The target is a helix-turn-helix conjugative transposon-like domain-containing protein from the Terrabacteria group.

Target sequence: MTYETVVAATHGDPVAAEEVLEHFDSAIDGLCTHAFVDEGGHTEYGVDTQMKTEMQGRLLTAMLHFKP

Starting antibody Fv, numbered sequentially along each chain: VH: QVQLVQSGAEVKKPGASVKVSCKASGYNFLTKFLHWVRQAPGQGLEWMGTILPLNGMKNYAQKFQGRVSMTRDTSTSTVYMELSSLRYEDTAVYYCARNYVTRGEQSGRPRRVLFAYWGQGTLVTVSS VL: QSVLTQPASVSGSPGQSITISCTGTSSDDLGNIAVSWYQQHPGKAPKLMIYEDSKRPSGVSSRFSGSKSGNTASLTISGLQAEDEADYYCFSYDEKYPFVFGGGTKLTVL

The predicted pose of the binder on its target:
């Protein structure tokens, strides 16, 4: 991921923000992969979508506060 | 597959507001910006703004700042565009569209913004 | 007000090649910025024809090609067919004027 993309994302550029999310998607999936109980009460193993949404939100917030 | 389905045509009077919906399916709704583009009869395409459903982050074209409001409902995978203080020149077809940003496989490449997926369009007519 | 200038119309005969230009109005607007091209038939939503200056999405005929040199992008349609009669828009993005469409070009096939 380029310096120019990071700078643009910190300024709220929607293209850059989407690129940041895409760049880290597989890493966030890895961090959010575990066993969990879904809304139907069934045990699932895989990416926890609530956790993933939280992590993606934190990534965007961190980007907006980053000083390049 | 990716689908963007918009609400039906509307007729409004000058001074009123209109709220157009765009229901998305076939992709990760939360992490992709949805854009609104309008086209007046016989005129070109005009970008109005965009919203990220994940957190409601939005960016409006300066021309529409103060008259446009974009919102989303994550439980129904739907975004909304509301345009207030309508005038006759706001008569147009309003499209929602999803941009496509390629994964930056090679560093230093220009950002790629494409509207690969479009809704069917919503005609808004402003008439007395 | 448009940052991207296109000719209002172009025309060609079946089988010919035509080129539609798209020029930035501010110096160097297009030099480092990806350009995409959209085809629009009457009453329909635009269709992506070219992205990243010269790439074709799956399902777009190889008769459509794109290029960019300096501040000018070009869409070339070879082997012109009646179905190519449509409006064509270039599109680019930069931090100063994000998400800018050109004014559009009406292609007539005579």
């Amino acid at each position: 991921m380029t310096y120019e993309t990071v700078v643009a994302a910190t300024h709220g550029d929607p293209v850059a923000a989407e690129e940041v999310l895409e760049h880290f998607d597989s890493a966030i999936d890895g961090l959010c992969t575990h066993a969990f109980v879904d809304e139907g009460g069934h045990t699932e193993y895989g990416v926890d979508t609530q956790m993933k949404t939280e992590m993606q939100g934190r990534l965007l917030t961190a980007m907006l506060h980053f000083k390049p | 597959q990716v689908q963007l389905v918009q609400s039906g045509a509307e007729v409004k009077k000058p001074g009123a507001s209109v709220k157009v919906s765009c229901k998305a399916s076939g992709y990760n709704f939360l992490t992709k910006f949805l854009h609104w583009v309008r086209q007046a009869p016989g005129q070109g395409l005009e970008w109005m703004g965009t919203i990220l459903p994940l957190n409601g982050m939005k960016n409006y074209a300066q021309k529409f700042q103060g008259r446009v409001s974009m919102t989303r409902d994550t439980s129904t995978s739907t975004v909304y565009m509301e345009l207030s203080s309508l005038r006759y020149e706001d008569t147009a077809v309003y499209y929602c569209a999803r941009n496509y940003v390629t994964r930056g496989e090679q560093s230093g490449r220009p950002r790629r913004v494409l509207f690969a997926y479009w809704g069917q369009g919503t005609l808004v007519t402003v008439s007395s | 007000q448009s940052v991207l200038t296109q000719p209002a119309s172009v025309s060609g005969s079946p089988g010919q090649s035509i080129t539609i230009s798209c020029t930035g109005t501010s110096s160097d607007d297009l030099g480092n910025i990806a350009v995409s091209w959209y085809q629009q038939h009457p009453g329909k939503a635009p269709k992506l024809m070219i992205y990243e200056d010269s790439k074709r999405p799956s399902g777009v005929s190889s008769r459509f090609s794109g290029s960019k040199s300096g501040n000018t992008a070009s869409l070339t349609i070879s082997g012109l067919q009646a179905e190519d009669e449509a409006d064509y828009y270039c599109f680019s993005y930069d931090e100063k004027y994000p998400f800018v469409f050109g004014g559009g070009t009406k292609l007539t096939v005579l």

All structures and binding outcomes here came from computational prediction, not measurement.

## Design 1

VH Leu52 to His (CDR-H2) was combined with VH Asn99 to Leu (CDR-H3). Leu52 had grazed target Leu21 and Leu60, and Asn99 had hydrogen-bonded to target Glu18. Predicted affinity fell, and the starting design remained the running best. The variant could not be placed reliably. A polar ring beside two leucines or the loss of a hydrogen-bonding amide could have been responsible.

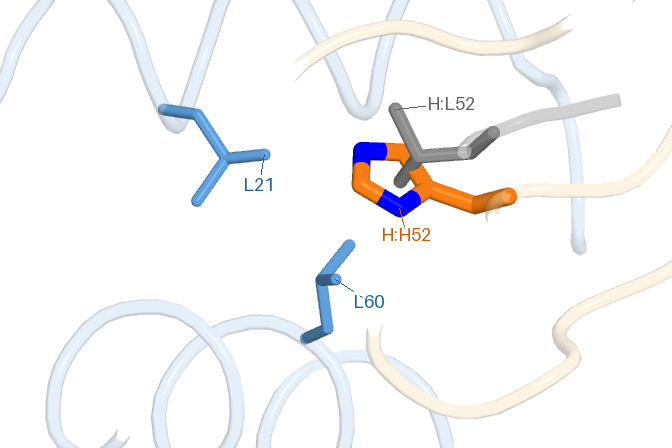
VH Leu52 to His near target Leu21 and Leu60, with the old side chain gray, the new one orange and target residues blue. Each close-up shows one of several predicted models, with close polar atoms joined by dashes; a bond that most other predictions lack is treated as absent in the text.

## Design 2

VH Arg103 to Tyr replaced a CDR-H3 residue with no consistent target contact. This was a poorer predicted binder. Its binding geometry was uncertain, though the positive charge may have suited the nearby target glutamates.

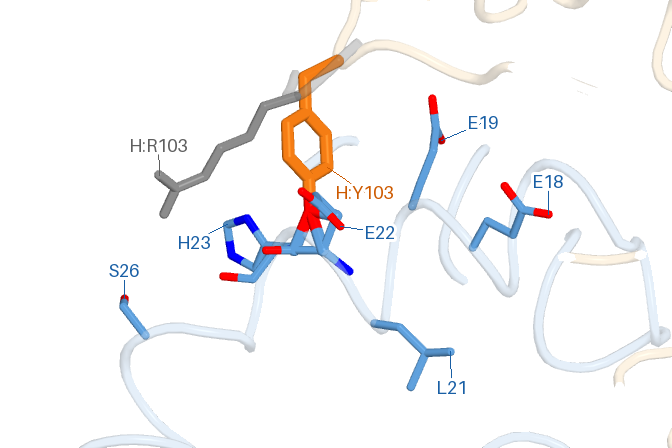
VH Arg103 to Tyr near target Glu18, Glu19 and Glu22.

## Design 3

VH Thr50 to Glu changed a CDR-H2 residue that lay against target Pro14. The substitution was expected to reduce affinity. No dependable pose emerged, but a longer, charged side chain plausibly fitted badly against the nonpolar proline ring.

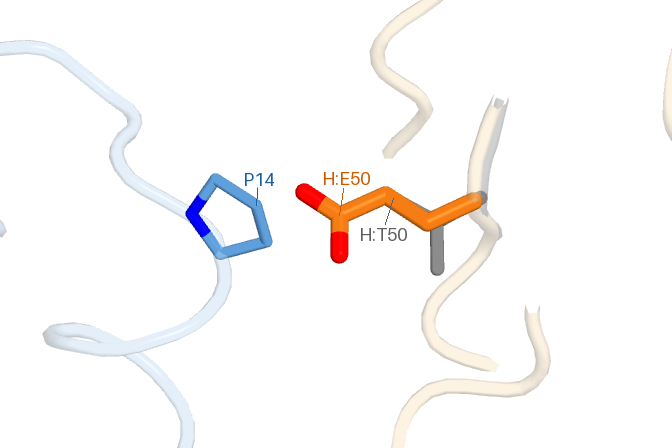
VH Thr50 to Glu beside target Pro14.

## Design 4

VH Arg109 to Ser and VH Arg111 to Thr removed two CDR-H3 charges, neither in stable contact with the target. Predicted affinity rose, making this the running best. The new residues made no lasting contacts either. However, VH Pro110 now met target Glu19 and VH Asn55 met target Leu60, while VH Leu54 left target Thr53. The pair may have acted indirectly, by letting the arginine-rich loop settle differently.

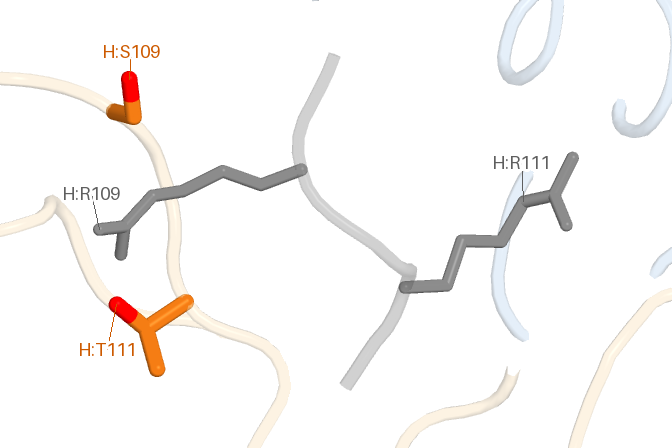
VH Arg109 to Ser and Arg111 to Thr, with no target residue close enough to draw.

## Design 5

VH Asn99 to Ile and VH Val101 to Ile were tried together in CDR-H3. Asn99 now only brushed target Val15 and Glu18, while Val101 rested on target Glu18 and Glu22. Predicted affinity was essentially unchanged, so design 4 was kept. The pose shifted, leaving Ile99 without a regular partner and Ile101 against target Val15. VH Arg103 gained a hydrogen bond to target Thr5, but VH Arg112 lost its salt bridge to target Glu19. Gains and losses may have cancelled.

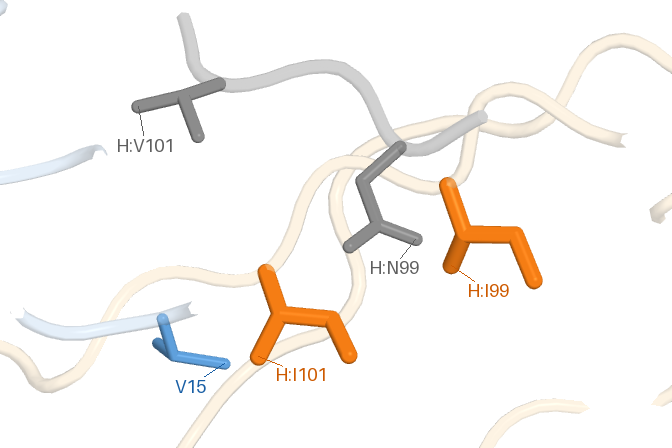
VH Asn99 to Ile and Val101 to Ile, with target Val15.

## Design 6

VH Val101 to Ile was made alone, at the position touching target Glu18 and Glu22. The result was a better predicted binder and became the running best. Ile101 lay against target Glu18 and Glu19, and contacts formed between VH Thr31 and target Gln56 and between VL Tyr93 and target Asp13. The extra carbon probably fitted the glutamates' nonpolar stems better. By comparison, Ile99 appeared to have offset this benefit in design 5.

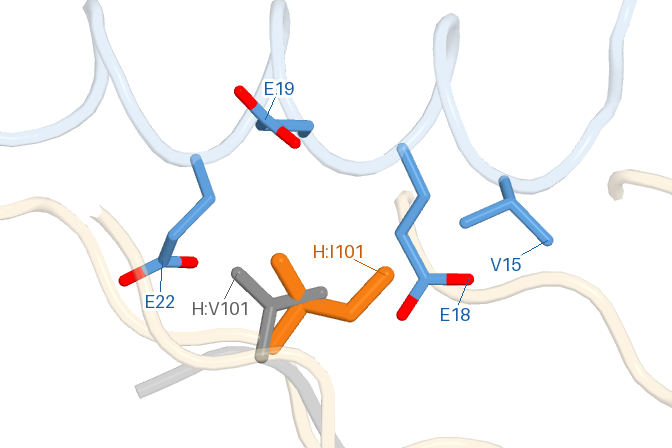
VH Val101 to Ile among target Val15, Glu18, Glu19 and Glu22.

## Design 7

VH Asn99 to Ile was paired with VH Thr111 to Pro. Asn99 had lightly touched target Val15 and Glu18, and Thr111 had no persistent contact. Predicted affinity fell relative to design 6. Ile99 remained marginal, while Pro111 reached target Val15. VH Arg103 traded target Glu22 for Thr5 and Glu19, and the VH contacts of Thr31 with target Gln56 and Asn55 with target Leu60 disappeared. Either substitution could have reshaped the loop unfavorably.

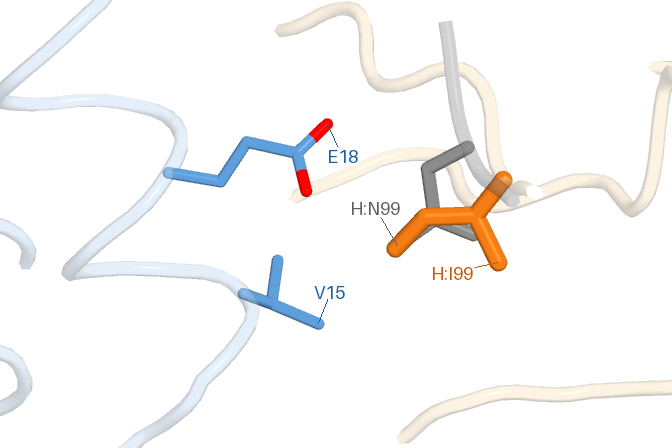
VH Asn99 to Ile beside target Val15 and Glu18.

## Design 8

VH Asn99 to Ile, again at the edge of target Val15 and Glu18, accompanied VL Asp94 to Leu, at a CDR-L3 position with no regular target partner. The pair was expected to reduce affinity. Neither new residue added a contact, and among other rearrangements VH Phe33 lost target Glu18. A polar residue may suit VH position 99, although the VL substitution could also have contributed.

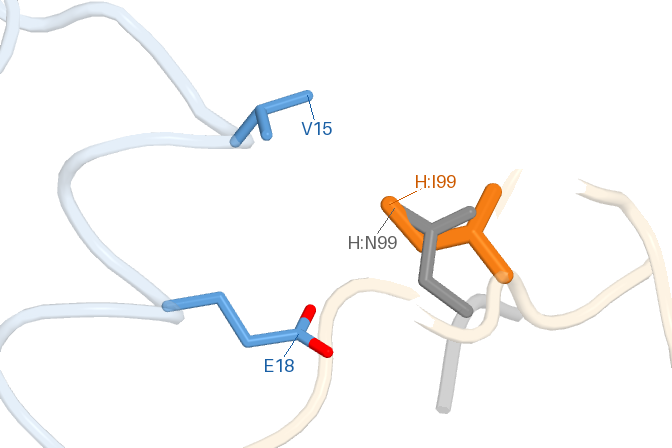
VH Asn99 to Ile, with target Val15 and Glu18.

## Design 9

VH Asn28 to Asp (CDR-H1) was combined with VL Glu95 to Gly (CDR-L3). Asn28 had skimmed target Lys52 and Gln56, while Glu95 had lain against target Ala8 and hydrogen-bonded to target His11. Predicted affinity fell sharply. Asp28 held no contact, Gly95 only grazed target Asp13, and VH Lys32 lost its salt bridge to target Glu22. Removing the glutamate's grip on His11 was a likely cause, though it was not tested alone.

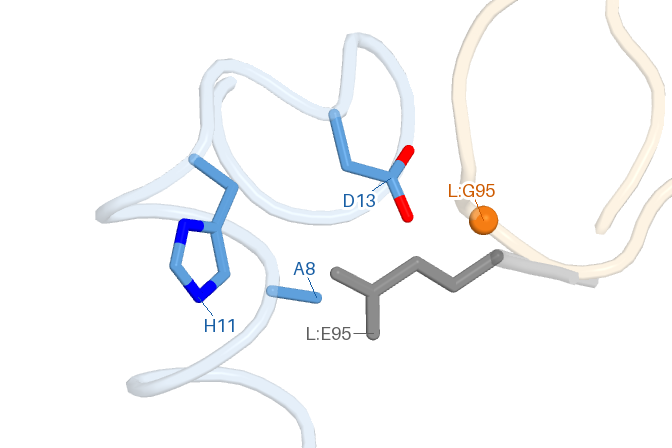
VL Glu95 to Gly near target Ala8, His11 and Asp13.

## Design 10

VH Pro110 to Arg altered the CDR-H3 residue resting on target Glu19. It gave a poorer predicted binder. Despite its complementary charge, the arginine made only glancing contact with target Glu19, Glu22 and His23. Proline's compact ring and backbone rigidity probably served better here.

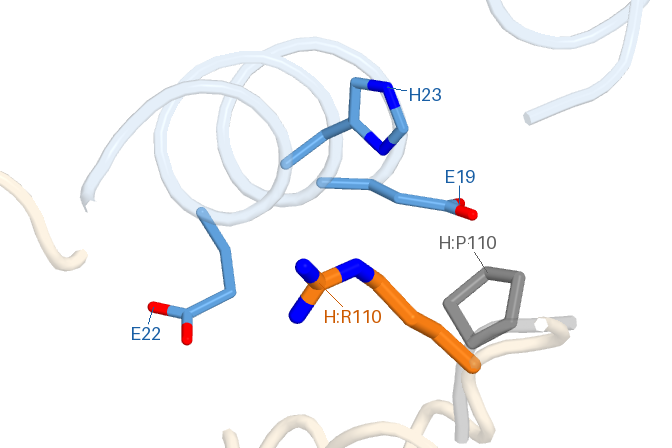
VH Pro110 to Arg near target Glu19, Glu22 and His23.

## Design 11

VH Arg112 to Val replaced a CDR-H3 residue that hydrogen-bonded to target Thr5, touched Val15 and formed a salt bridge with Glu19. Predicted affinity fell. The valine contacted target Val15, Glu18 and Glu19, and its backbone hydrogen-bonded to Glu19. This apparently did not make up for the arginine's reach and charge.

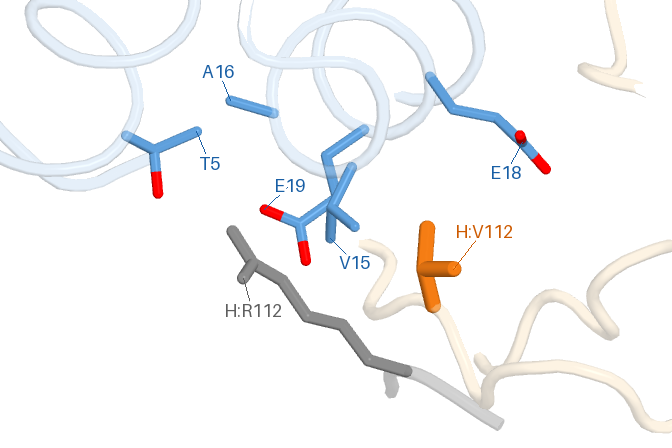
VH Arg112 to Val near target Thr5, Val15, Glu18 and Glu19.

## Design 12

VL Tyr93 to Lys and VL Glu95 to Gln both changed CDR-L3. Tyr93 had hydrogen-bonded to target Asp13 and covered Asp13 and Val15, while Glu95 had engaged target Ala8 and His11. Together they were expected to reduce affinity greatly. Lys93 formed a salt bridge with Asp13 and still touched Val15, but Gln95 disengaged. Along with design 9, this suggested that the carboxylate at VL position 95 mattered, although losing the aromatic ring may also have hurt.

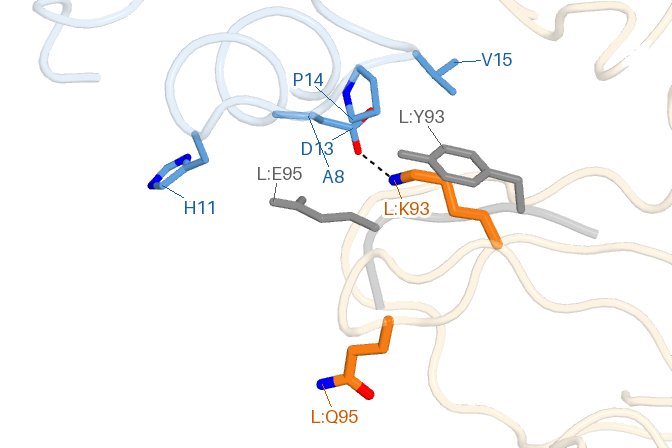
VL Tyr93 to Lys and Glu95 to Gln near target Ala8, His11, Asp13 and Val15.

## Design 13

VH Ile101 to His and VH Leu114 to Tyr put rings into CDR-H3. Ile101 had contacted target Glu18 and Glu19, and Leu114 had contacted target Val15. This was a much poorer predicted binder. His101 touched all three and hydrogen-bonded to Glu18, but Tyr114 found no stable partner, and VH Lys32 lost contact with Glu18. Either ring may have been too bulky for its site.

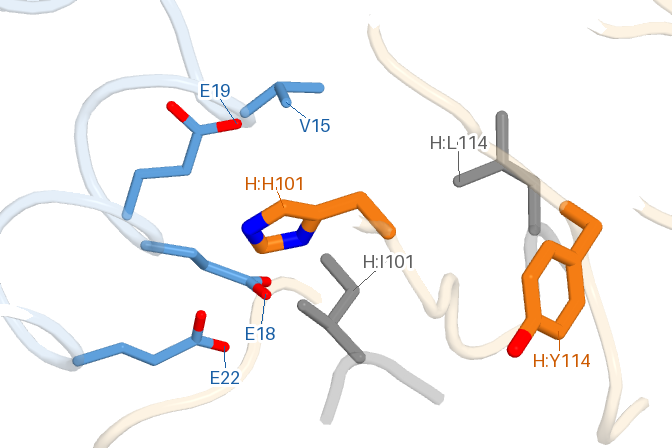
VH Ile101 to His and Leu114 to Tyr near target Val15, Glu18, Glu19 and Glu22.

## Design 14

VH Tyr100 to Phe, at a CDR-H3 position without consistent target contact, accompanied VH Ile101 to Val, at the position against target Glu18 and Glu19. Predicted affinity fell. Phe100 remained unengaged, and Val101 touched target Glu18, Glu19 and Glu22. The decline agreed with the preference for isoleucine in design 6, though the missing tyrosine hydroxyl could have played a part.

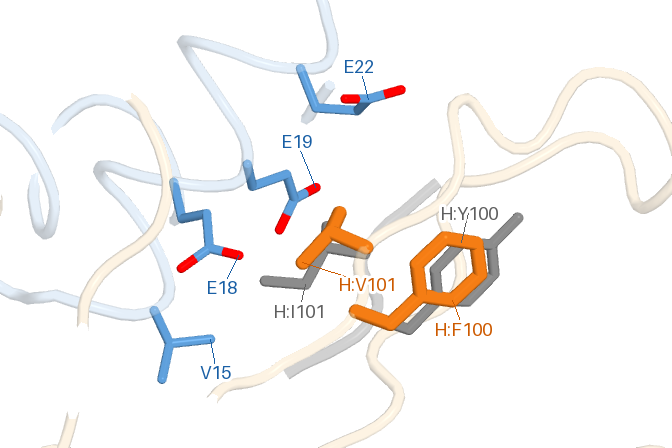
VH Tyr100 to Phe and Ile101 to Val near target Glu18, Glu19 and Glu22.

## Design 15

VH Asn55 to Tyr enlarged a CDR-H2 residue lying against target Leu60. Predicted affinity fell steeply. The tyrosine instead sat on target Gly57 and hydrogen-bonded to its backbone. The large ring may have fitted poorly so close to the helix, but the contacts did not explain the size of the drop.

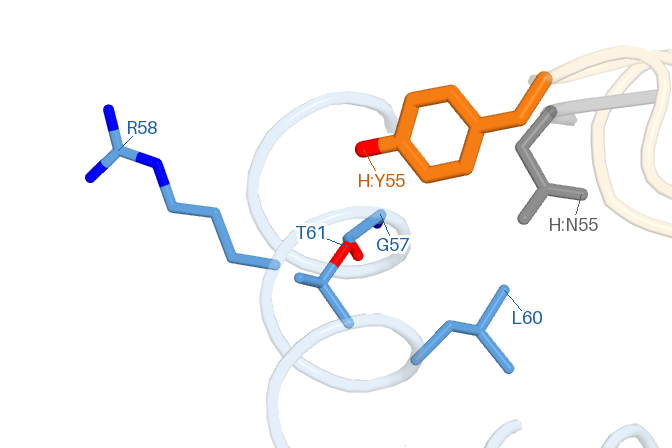
VH Asn55 to Tyr near target Gly57 and Leu60.

## Design 16

VH Leu114 to Ala shortened a CDR-H3 side chain that contacted target Val15. The substitution was expected to reduce affinity substantially. Alanine no longer reached Val15, although VH Val113 moved in. VH Lys32 lost its salt bridge to target Glu22, and VH Met57 lost target Leu64. Since tyrosine had also lost contact here, leucine's size and shape probably helped seat the interface.

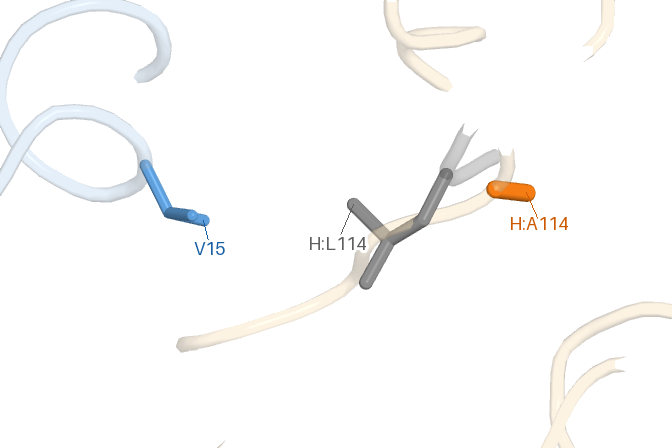
VH Leu114 to Ala beside target Val15.

## What the target wants

Design 6 was the best overall, carrying VH Val101 to Ile, Arg109 to Ser and Arg111 to Thr. It was a much better predicted binder than the start, with moderate confidence in its modelled interface.

Final sequence: VH: QVQLVQSGAEVKKPGASVKVSCKASGYNFLTKFLHWVRQAPGQGLEWMGTILPLNGMKNYAQKFQGRVSMTRDTSTSTVYMELSSLRYEDTAVYYCARNYITRGEQSGSPTRVLFAYWGQGTLVTVSS VL: QSVLTQPASVSGSPGQSITISCTGTSSDDLGNIAVSWYQQHPGKAPKLMIYEDSKRPSGVSSRFSGSKSGNTASLTISGLQAEDEADYYCFSYDEKYPFVFGGGTKLTVL

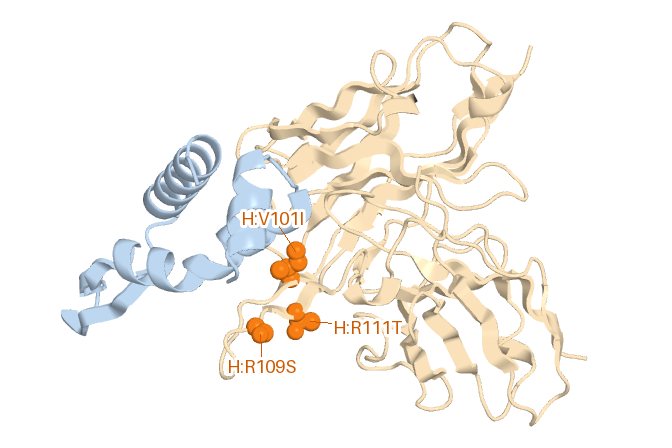
The final complex, with the target pale blue, the binder pale orange and side chains differing from the start as orange spheres.

The predictions favored close nonpolar packing around target Pro14 and Val15, supplied by VH Phe33, Thr50 and Leu114 and by VL Tyr93 and Phe99. Along target Glu18, Glu19 and Glu22, they favored aliphatic contact from VH Ile101 and Pro110, supported by positive charge at VH Lys32, Arg103 and Arg112. Target His11 and Asp13 appeared best served by the carboxylate of VL Glu95 and the hydroxyl of VL Tyr93. VH Leu54, Asn55 and Met57 covered the patch around target Leu60 and Leu64, where the compact asparagine was preferred to tyrosine.

Small polar residues at VH positions 109 and 111 were favored as a pair over arginines. The predictions argued against glutamate at VH 50, arginine at VH 110 and shrinking VH Leu114. Less firmly, because those substitutions came in pairs, they disfavored hydrophobic residues at VH 99 and rings at VH 101 or 114. A new hydrogen bond or salt bridge did not raise predicted affinity when existing contacts were given up for it.